# Side-chain swaps in an antibody against Rhodococcus ketohydroxyglutarate aldolase

The target, ketohydroxyglutarate aldolase from Rhodococcus (possibly a single domain of it): MIGITVTVDADHLDNIEAVGAALRQRGMRVDQILGTIGIISGAVGDEDRTVLESVPGVQSVETENTIRIPPPDADPQ

The starting antibody Fv: VH: QVQLQQPGAELVKPGASVKLSCKASGYTFTSYAMNWVKQRPGQGLEWIGNIFPALDETNYNERFKSKATLTVDTSSSTAYMQLSSLTSDDSAVYYCARGPTLDKSLDYWGQGTLVTVSA VL: EIVMTQAAPSVPVTPGESVSISCRSSKSFPDDPRYTWLYWFLQRPGQSPQLLIYRASNRFSGVPDRFSGSGSGTAFTLRISRVEAEDVGVYYCLQDLKLPLTFGAGTKLELK

Predicted complex (target, then binder):
């Protein structure tokens, strides 16, 4: 399972629960829906994440491993 | 209370079409998909397809793709299924059922509409 | 498509007995119980189906605690403790793991 974050476009924020259910039917394991900021978080197996991008209301799909890994030699803080 | 209201019966002729309705109340209609399920007399349950009212997304069981057309009218909170080119094999009870949610599926059902195709 | 098999078409029961109803899947479900999208329904005579158990083991609202679900992988069981007359009907399992949704053929619970 690969952790993912789905961003919902502004036109579908009022229907974010429906977007979440459609993502579920496409194989996403939905953990949380943050309706105020338009975020749906969860996981997907080794399936192609582009299937999730075709769901109406999906603006982007981001993997957790690519977003918050600091460089190996980041400055000491 | 979640309720799904369906008319009790439809009598139709072979070759005709029929449009079945499912009126929802007690929840936000646009937040949930609506499913349709066929049950022939004395037989099991067969999923026809579903529609997501807010997303204009419809999913069909391949077996019903040329038989059923799913639509909604969000202003009246009503889901519809049109069955075309009716034959005696289409005589059955047709249920509407809500879902999925994140963790449940088909959690509330209508009472079903008995369709009888009479030669 | 995923085939759901309920091997017993009927199970006779005396009120007060406990019974189990089996359902097997042609595809393995995820090990994580949050994603075990296996469901049980009861259809009483003359009524529409009603949800009993969601995600294999969770009772739906208003379902008595004598109903319990268990299983993982490909094998699932609905257990009914202390069967009552109102429990008569046909029990169906359903998978919502992959479209199209598929039901088992049903298991009819009958009073002896």
């Amino acid at each position: 399972m690969i952790g993912i974050t789905v961003t919902v476009d502004a036109d579908h924020l009022d229907n974010i629960e429906a977007v979440g259910a459609a993502l579920r039917q496409r194989g996403m394991r939905v953990d949380q829906i943050l309706g105020t900021i338009g975020i749906i978080s969860g996981a997907v197996g080794d399936e192609d994440r582009t299937v999730l991008e075709s769901v109406p209301g999906v603006q982007s799909v981001e993997t957790e491993n690519t977003i918050r890994i600091p460089p190996p030699d980041a400055d000491p803080q | 209370q979640v309720q799904l209201q369906q008319p009790g019966a439809e009598l139709v002729k072979p070759g005709a079409s029929v449009k079945l309705s499912c009126k929802a109340s007690g929840y936000t209609f646009t937040s949930y998909a609506m499913n349709w399920v066929k049950q022939r007399p004395g037989q099991g349950l067969e999923w026809i397809g579903n529609i997501f009212p807010a997303l204009d997304e419809t999913n069909y069981n391949e077996r019903f793709k040329s038989k059923a057309t799913l639509t909604v009218d969000t202003s009246s909170s009503t889901a519809y299924m049109q069955l075309s080119s009716l034959t005696s094999d289409d005589s059955a009870v047709y249920y509407c059922a809500r879902g999925p949610t994140l963790d449940k599926s088909l959690d509330y059902w209508g009472q079903g509409t008995l369709v009888t195709v009479s030669a | 498509e995923i085939v759901m098999t309920q091997a017993a078409p009927s199970v006779p029961v005396t009120p007060g007995e406990s019974v189990s109803i089996s359902c097997r899947s042609s595809k393995s479900f995820p090990d994580d119980p949050r994603y075990t999208w296996l469901y049980w329904f009861l259809q009483r005579p003359g009524q529409s189906p009603q949800l009993l158990i969601y995600r294999a083991s969770n009772r739906f609202s208003g379902v008595p605690d004598r109903f319990s679900g268990s299983g993982s992988g490909t094998a699932f069981t609905l257990r009914i403790s202390r069967v009552e007359a109102e429990d008569v009907g046909v029990y169906y399992c359903l998978q919502d793991l992959k479209l199209p949704l598929t039901f088992g053929a049903g298991t009819k619970l009958e009073l002896k």

HC and LC mark the antibody's heavy- and light-chain residues, and residues without a chain label belong to the target. Numbering is sequential along each chain. Every structure here is modelled, and every outcome rests on predicted interface scores rather than measured affinity.

The site centres on a target helix carrying Ala18, Val19, Ala21, Ala22, Arg24, Gln25 and Arg26. In the starting model, CDR-H2 covers its small nonpolar side chains and nearby Pro56, and forms a salt bridge with Arg26. Both chains converge on Arg24 and Gln25, with LC Asp96 pairing with the arginine, while CDR-L1 reaches Arg29 and Asp31.

## Round 1: HC K104I and LC N58T

This pair is predicted to boost binding, and both swaps carry forward. HC Ile104 in CDR-H3 only grazes Arg24, as the lysine does, and LC position 58 in CDR-L2 makes no lasting contact either way. Removing a positive charge near an arginine may help, but the contacts do not explain the gain.

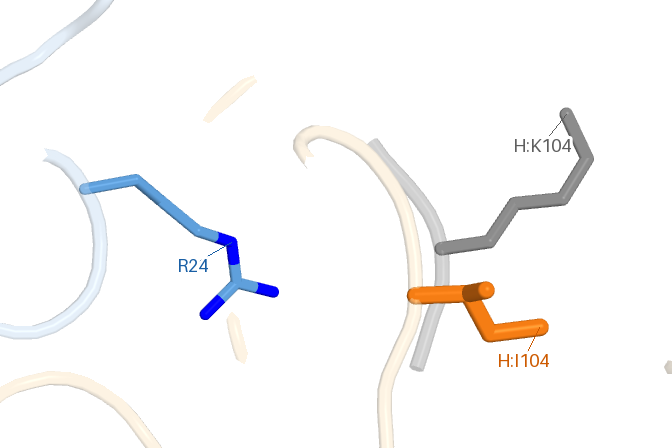
HC K104I beside Arg24, with the old side chain gray, the new one orange and the target blue. Here and below, any dashes link polar atoms that lie close in one sampled model; the text follows the consensus of the predictions, so the two can differ.

## Round 2: HC F29I and LC W37F

Predicted binding improves, making this the best design so far. HC position 29 in CDR-H1 stays off the target, while LC Phe37 in CDR-L1 takes over the tryptophan's packing against Arg24.

LC Asp96 gains a backbone hydrogen bond to Arg24 and now hydrogen-bonds and packs with Gln25. In exchange, LC Tyr39 loses its bond to Arg24, HC Phe52 leaves Gln25, and LC Pro30 leaves Arg29. The smaller ring may let CDR-L3 settle closer, though neither swap is tested alone.

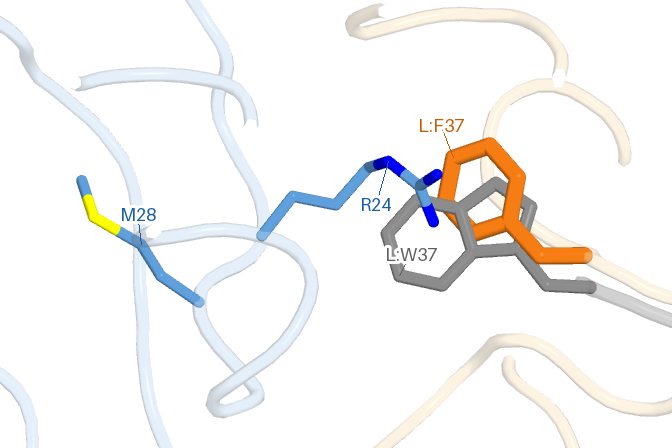
LC W37F with target Arg24 and Met28.

## Round 3: LC Y35W and LC L101T

Predicted binding is essentially unchanged, so neither swap is kept. LC Trp35 in CDR-L1 still lies against Arg29 but lacks the tyrosine's hydrogen bond to Asp31, which suggests that bond is dispensable. LC position 101 in CDR-L3 only brushes Gln25 with either side chain.

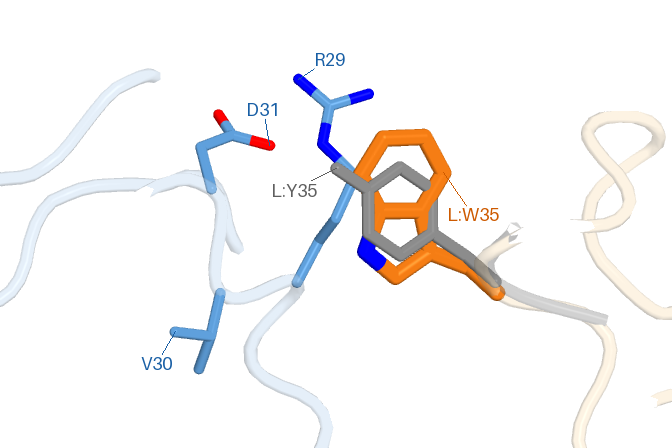
LC Y35W with target Arg29, Val30 and Asp31.

## Round 4: HC T101D and LC F37N

This variant is expected to be a weaker binder and is dropped. HC Asp101 in CDR-H3 loses the threonine's backbone hydrogen bond to Arg24, and LC Asn37 replaces ring packing on that arginine with a hydrogen bond. Among other shifts, LC Asp96 loses some of its new contacts and LC Arg34 approaches the like-charged Arg29. An aromatic face may suit the flat guanidinium of Arg24 better than a small amide does, but either swap could be responsible.

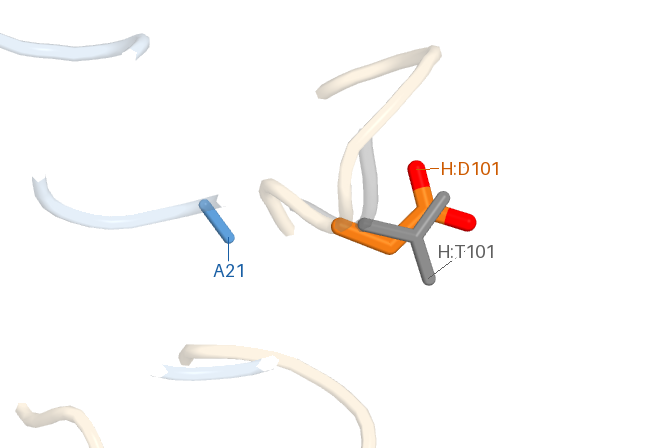
HC T101D beside target Ala21.

## Round 5: LC Y39F and LC L97P

The result is a predicted loss. Without its hydroxyl, LC residue 39 gives up its faint contact with Arg24. LC Pro97 in CDR-L3 skims Arg24, Gln25 and Gly27 just as leucine does, but neighbouring LC Asp96 stops packing against Gln25. Proline may constrain the loop, although such small contact changes leave the cause uncertain.

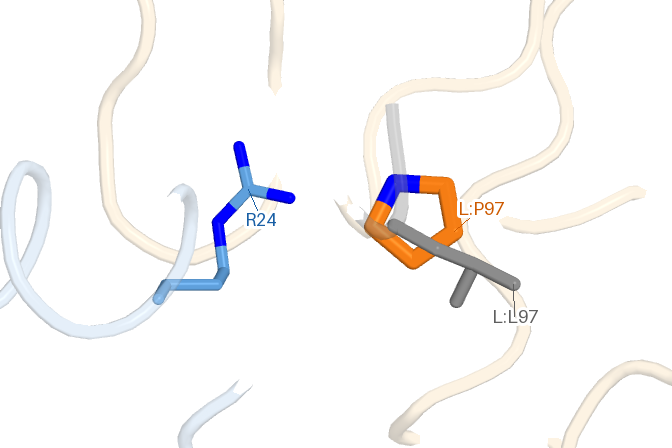
LC L97P beside target Arg24.

## Round 6: HC L55M and HC S105R

Predicted binding is sharply reduced. HC Met55 in CDR-H2 preserves the leucine's contacts with Ala18, Val19 and Pro56. In CDR-H3, however, HC Arg105 puts a positive charge close to Arg24, which the serine only grazes. HC Thr101 loses its bond to Arg24, and LC Asp96 its bond to Gln25. Charge repulsion is a plausible cause, though the methionine may contribute.

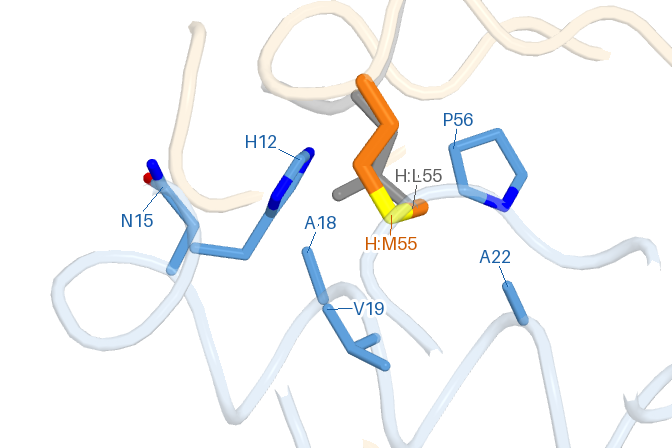
HC L55M among target Ala18, Val19, Ala22 and Pro56.

## Round 7: HC L55K and HC S105G

These swaps are predicted to diminish binding greatly. The model finds no reliable placement for the antibody, so there are no new contacts to read. Lysine would bring a charge to the nonpolar patch under HC Leu55, and glycine might loosen CDR-H3 near Arg24, but both ideas are conjecture.

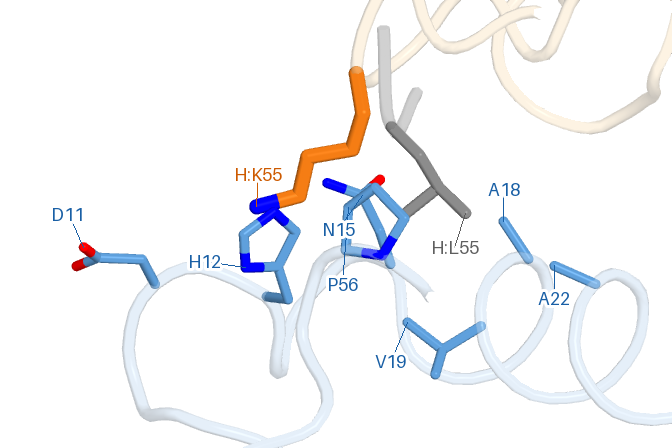
HC L55K laid onto the earlier design's pose, near target Ala18, Val19, Ala22 and Pro56.

## Round 8: HC A54N and HC T101Y

The pair is far inferior by the score. HC Asn54 in CDR-H2 hardly reaches Asn15, against which the alanine packs. HC Tyr101 rests on Glu17 and lacks the backbone bond to Arg24. Contacts also vanish between HC Leu55 and Pro56, HC Asn59 and Arg26, and HC Leu102 and Gly20. One or both larger side chains may be nudging the heavy-chain loops out of place.

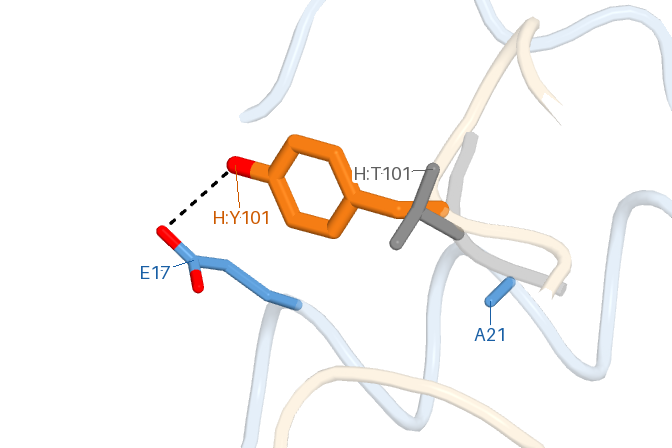
HC T101Y with target Glu17 and Ala21.

## Round 9: HC P100E and LC L99M

Predicted binding stays about level, and the best design so far stands. HC Glu100 in CDR-H3 keeps the proline's packing on Gln25, adding a hydrogen bond there and a salt bridge to Arg24. LC Met99 in CDR-L3 retains the leucine's hold on Gln25 and also reaches Arg26. However, HC Thr101 and HC Leu102 lose their backbone bonds to Arg24, so gains and losses may cancel.

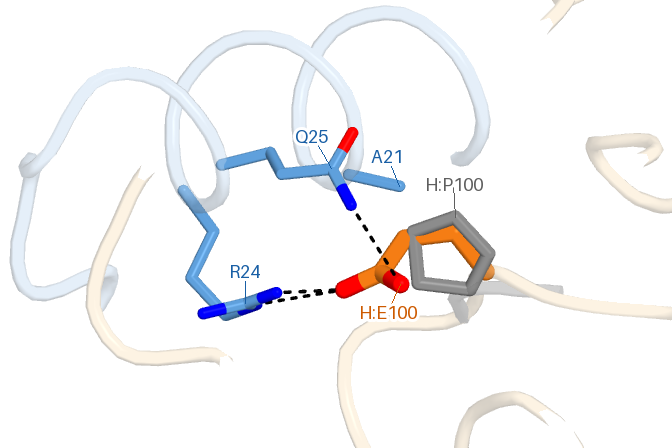
HC P100E with target Ala21, Arg24 and Gln25.

## Round 10: HC P100E and LC L101T

Again there is no clear predicted gain or loss, and neither swap is kept. HC Glu100 packs and hydrogen-bonds with Gln25 but forms no salt bridge this time. LC Thr101, like the leucine, stays at the fringe of Gln25, and HC Leu102 loses its backbone bond to Arg24. The glutamate's polar contacts may only repay the cost of stripping water from its charge.

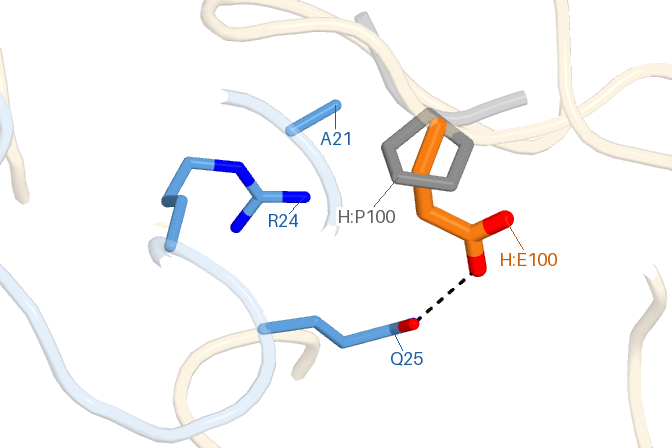
HC P100E in this pairing, beside target Ala21, Arg24 and Gln25.

## Round 11: HC N50H and HC F52K

A much weaker binder is expected from these CDR-H2 swaps. HC His50 loses the asparagine's hydrogen bond to Gln25. HC Lys52 abandons the ring's packing on Ala21 and Ala22 and bonds to the Met28 backbone, with the antibody in a different pose. One or both original residues probably help seat it on the helix.

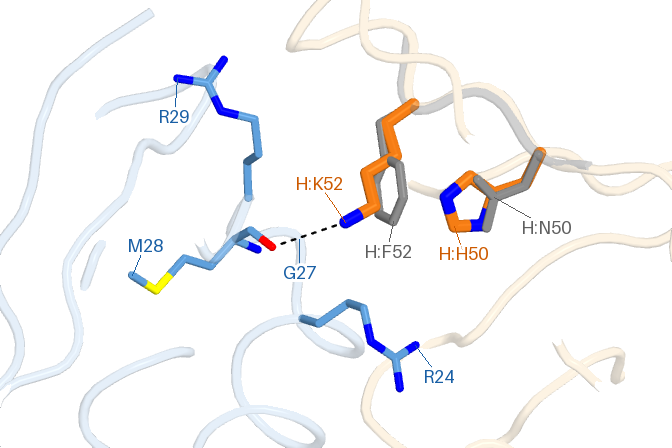
HC F52K and HC N50H, with the old binder laid onto the new pose, near target Arg24, Gly27, Met28 and Arg29.

## Round 12: HC E57Y and LC Y35H

This combination is a predicted gain and becomes the best design so far. HC Tyr57 in CDR-H2 trades the glutamate's salt bridge with Arg26 for a hydrogen bond, and extends its packing from Pro56 to Ala22 and Val55. LC His35 preserves the contacts with Arg29 and Asp31.

Broader nonpolar coverage is the likelier explanation, though the swaps are not separated. The backbone bonds from HC Thr101 and HC Leu102 to Arg24 disappear, so they seem inessential.

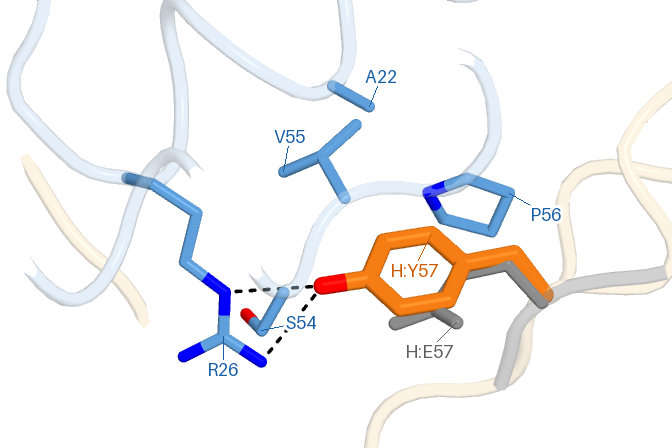
HC E57Y with target Ala22, Arg26, Ser54, Val55 and Pro56.

## Round 13: HC N50G and HC L55G

A large predicted loss follows. HC Gly50 has no side chain to bond with Gln25, and HC Gly55 uncovers Ala18 and Val19, only skimming His12 and Pro56. LC Leu99 also loses its main-chain hydrogen bond with Gln25. Lost contacts and a more flexible CDR-H2 could both contribute.

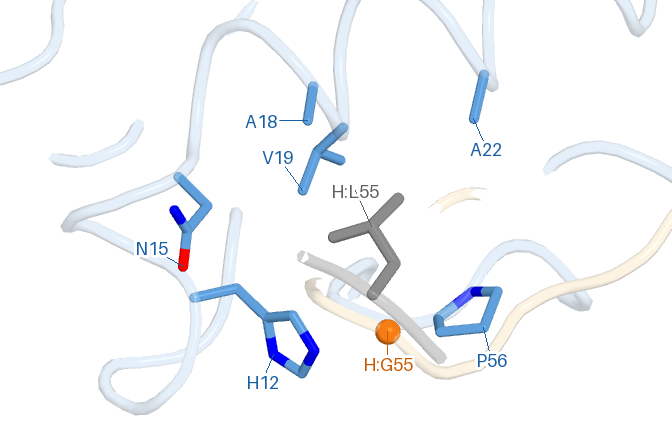
HC L55G among target His12, Ala18, Val19 and Pro56.

## Round 14: HC N59S and HC T101Q

The variant is about equal by the score and is not kept. HC Ser59 in CDR-H2 maintains the asparagine's hydrogen bond to Arg26. HC Gln101 brushes Glu17 and Ala21, where the threonine brushes Ala21 and Arg24. HC Leu102 comes away from Gly20 and Val30 at no evident net cost.

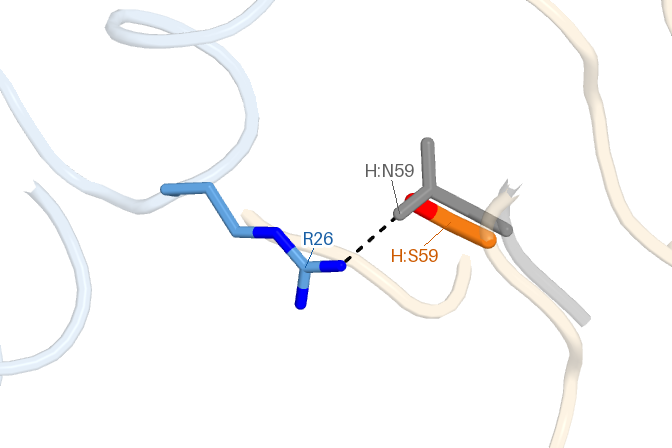
HC N59S beside target Arg26.

## Round 15: HC Y57P and LC L99P

The prolines are predicted to diminish binding severely. HC Pro57 keeps only the Pro56 contact, giving up Ala22, Val55 and Arg26. LC Pro99 still packs against Gln25 but loses the main-chain hydrogen bond, consistent with proline having no backbone NH. Next door, LC Lys98 loses its packing on Gly27 and its salt bridge with Asp48. Either loop could account for the drop.

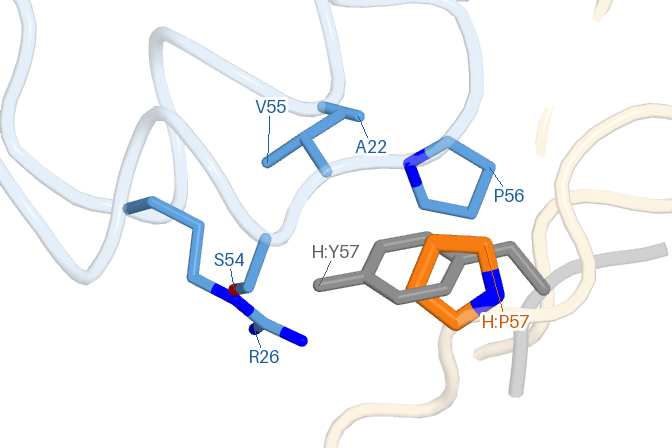
HC Y57P with target Ala22, Arg26, Ser54, Val55 and Pro56.

## Round 16: HC F52N and HC P100T

Predicted binding is reduced. HC Asn52 merely grazes Ala18, whereas phenylalanine covers Ala21 and Ala22. HC Thr100 keeps the packing on Gln25 and adds a hydrogen bond. The missing ring is the likelier cause, since alanine methyl groups offer little to a polar amide.

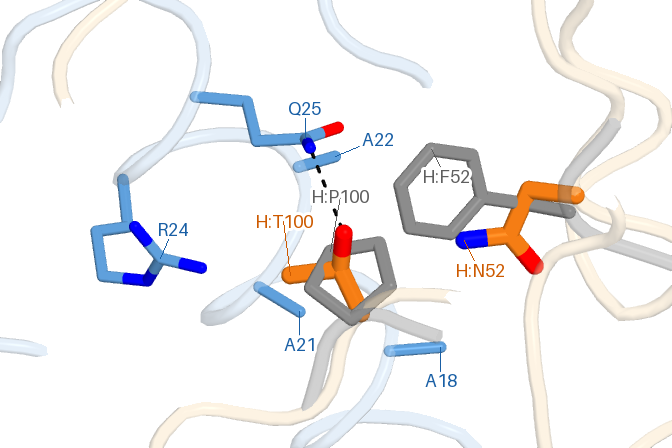
HC F52N and HC P100T with target Ala18, Ala21, Ala22, Arg24 and Gln25.

## The overall best design

The round 12 design is the overall best: VH: QVQLQQPGAELVKPGASVKLSCKASGYTITSYAMNWVKQRPGQGLEWIGNIFPALDYTNYNERFKSKATLTVDTSSSTAYMQLSSLTSDDSAVYYCARGPTLDISLDYWGQGTLVTVSA VL: EIVMTQAAPSVPVTPGESVSISCRSSKSFPDDPRHTFLYWFLQRPGQSPQLLIYRASTRFSGVPDRFSGSGSGTAFTLRISRVEAEDVGVYYCLQDLKLPLTFGAGTKLELK

It carries HC F29I, E57Y and K104I with LC Y35H, W37F and N58T. It is far superior to the start by the score, and its interface is predicted with confidence.

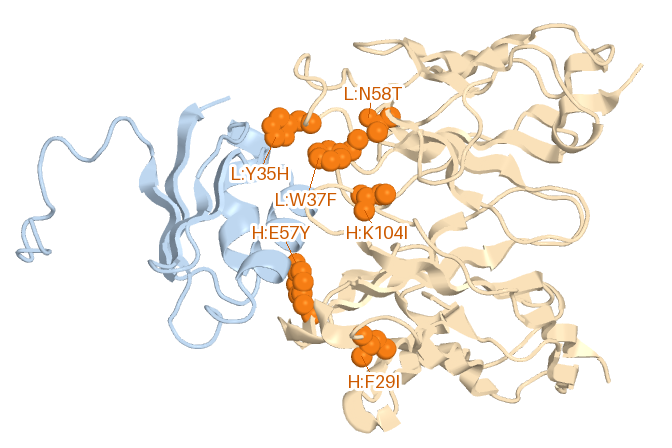
The final complex, with the target pale blue, the binder pale orange and side chains that differ from the start as orange spheres.

## What this target wants from a binder

Because the swaps come in pairs, preferences at single positions are inferences. The predictions favor nonpolar cover over the helix and the patch beside it: an aromatic ring at HC 52 on Ala21 and Ala22, leucine at HC 55 on Ala18, Val19 and Pro56, and tyrosine at HC 57 spanning Ala22, Val55 and Pro56 while bonding to Arg26.

They also favor a phenyl ring at LC 37 and an acid at LC 96 around Arg24, with Gln25 held by HC Asn50, LC Asp96 and the backbone of LC Leu99. There is more latitude in the ring at LC 35 and the small polar residue at HC 59, and extra polar contacts from HC 100 bring no evident benefit.

The predictions disfavor designs that put positive charge beside Arg24, charged or small side chains at HC 52 or HC 55, or proline at HC 57, LC 97 or LC 99. They also favor leaving HC Ala54 and HC Ser105 as they are.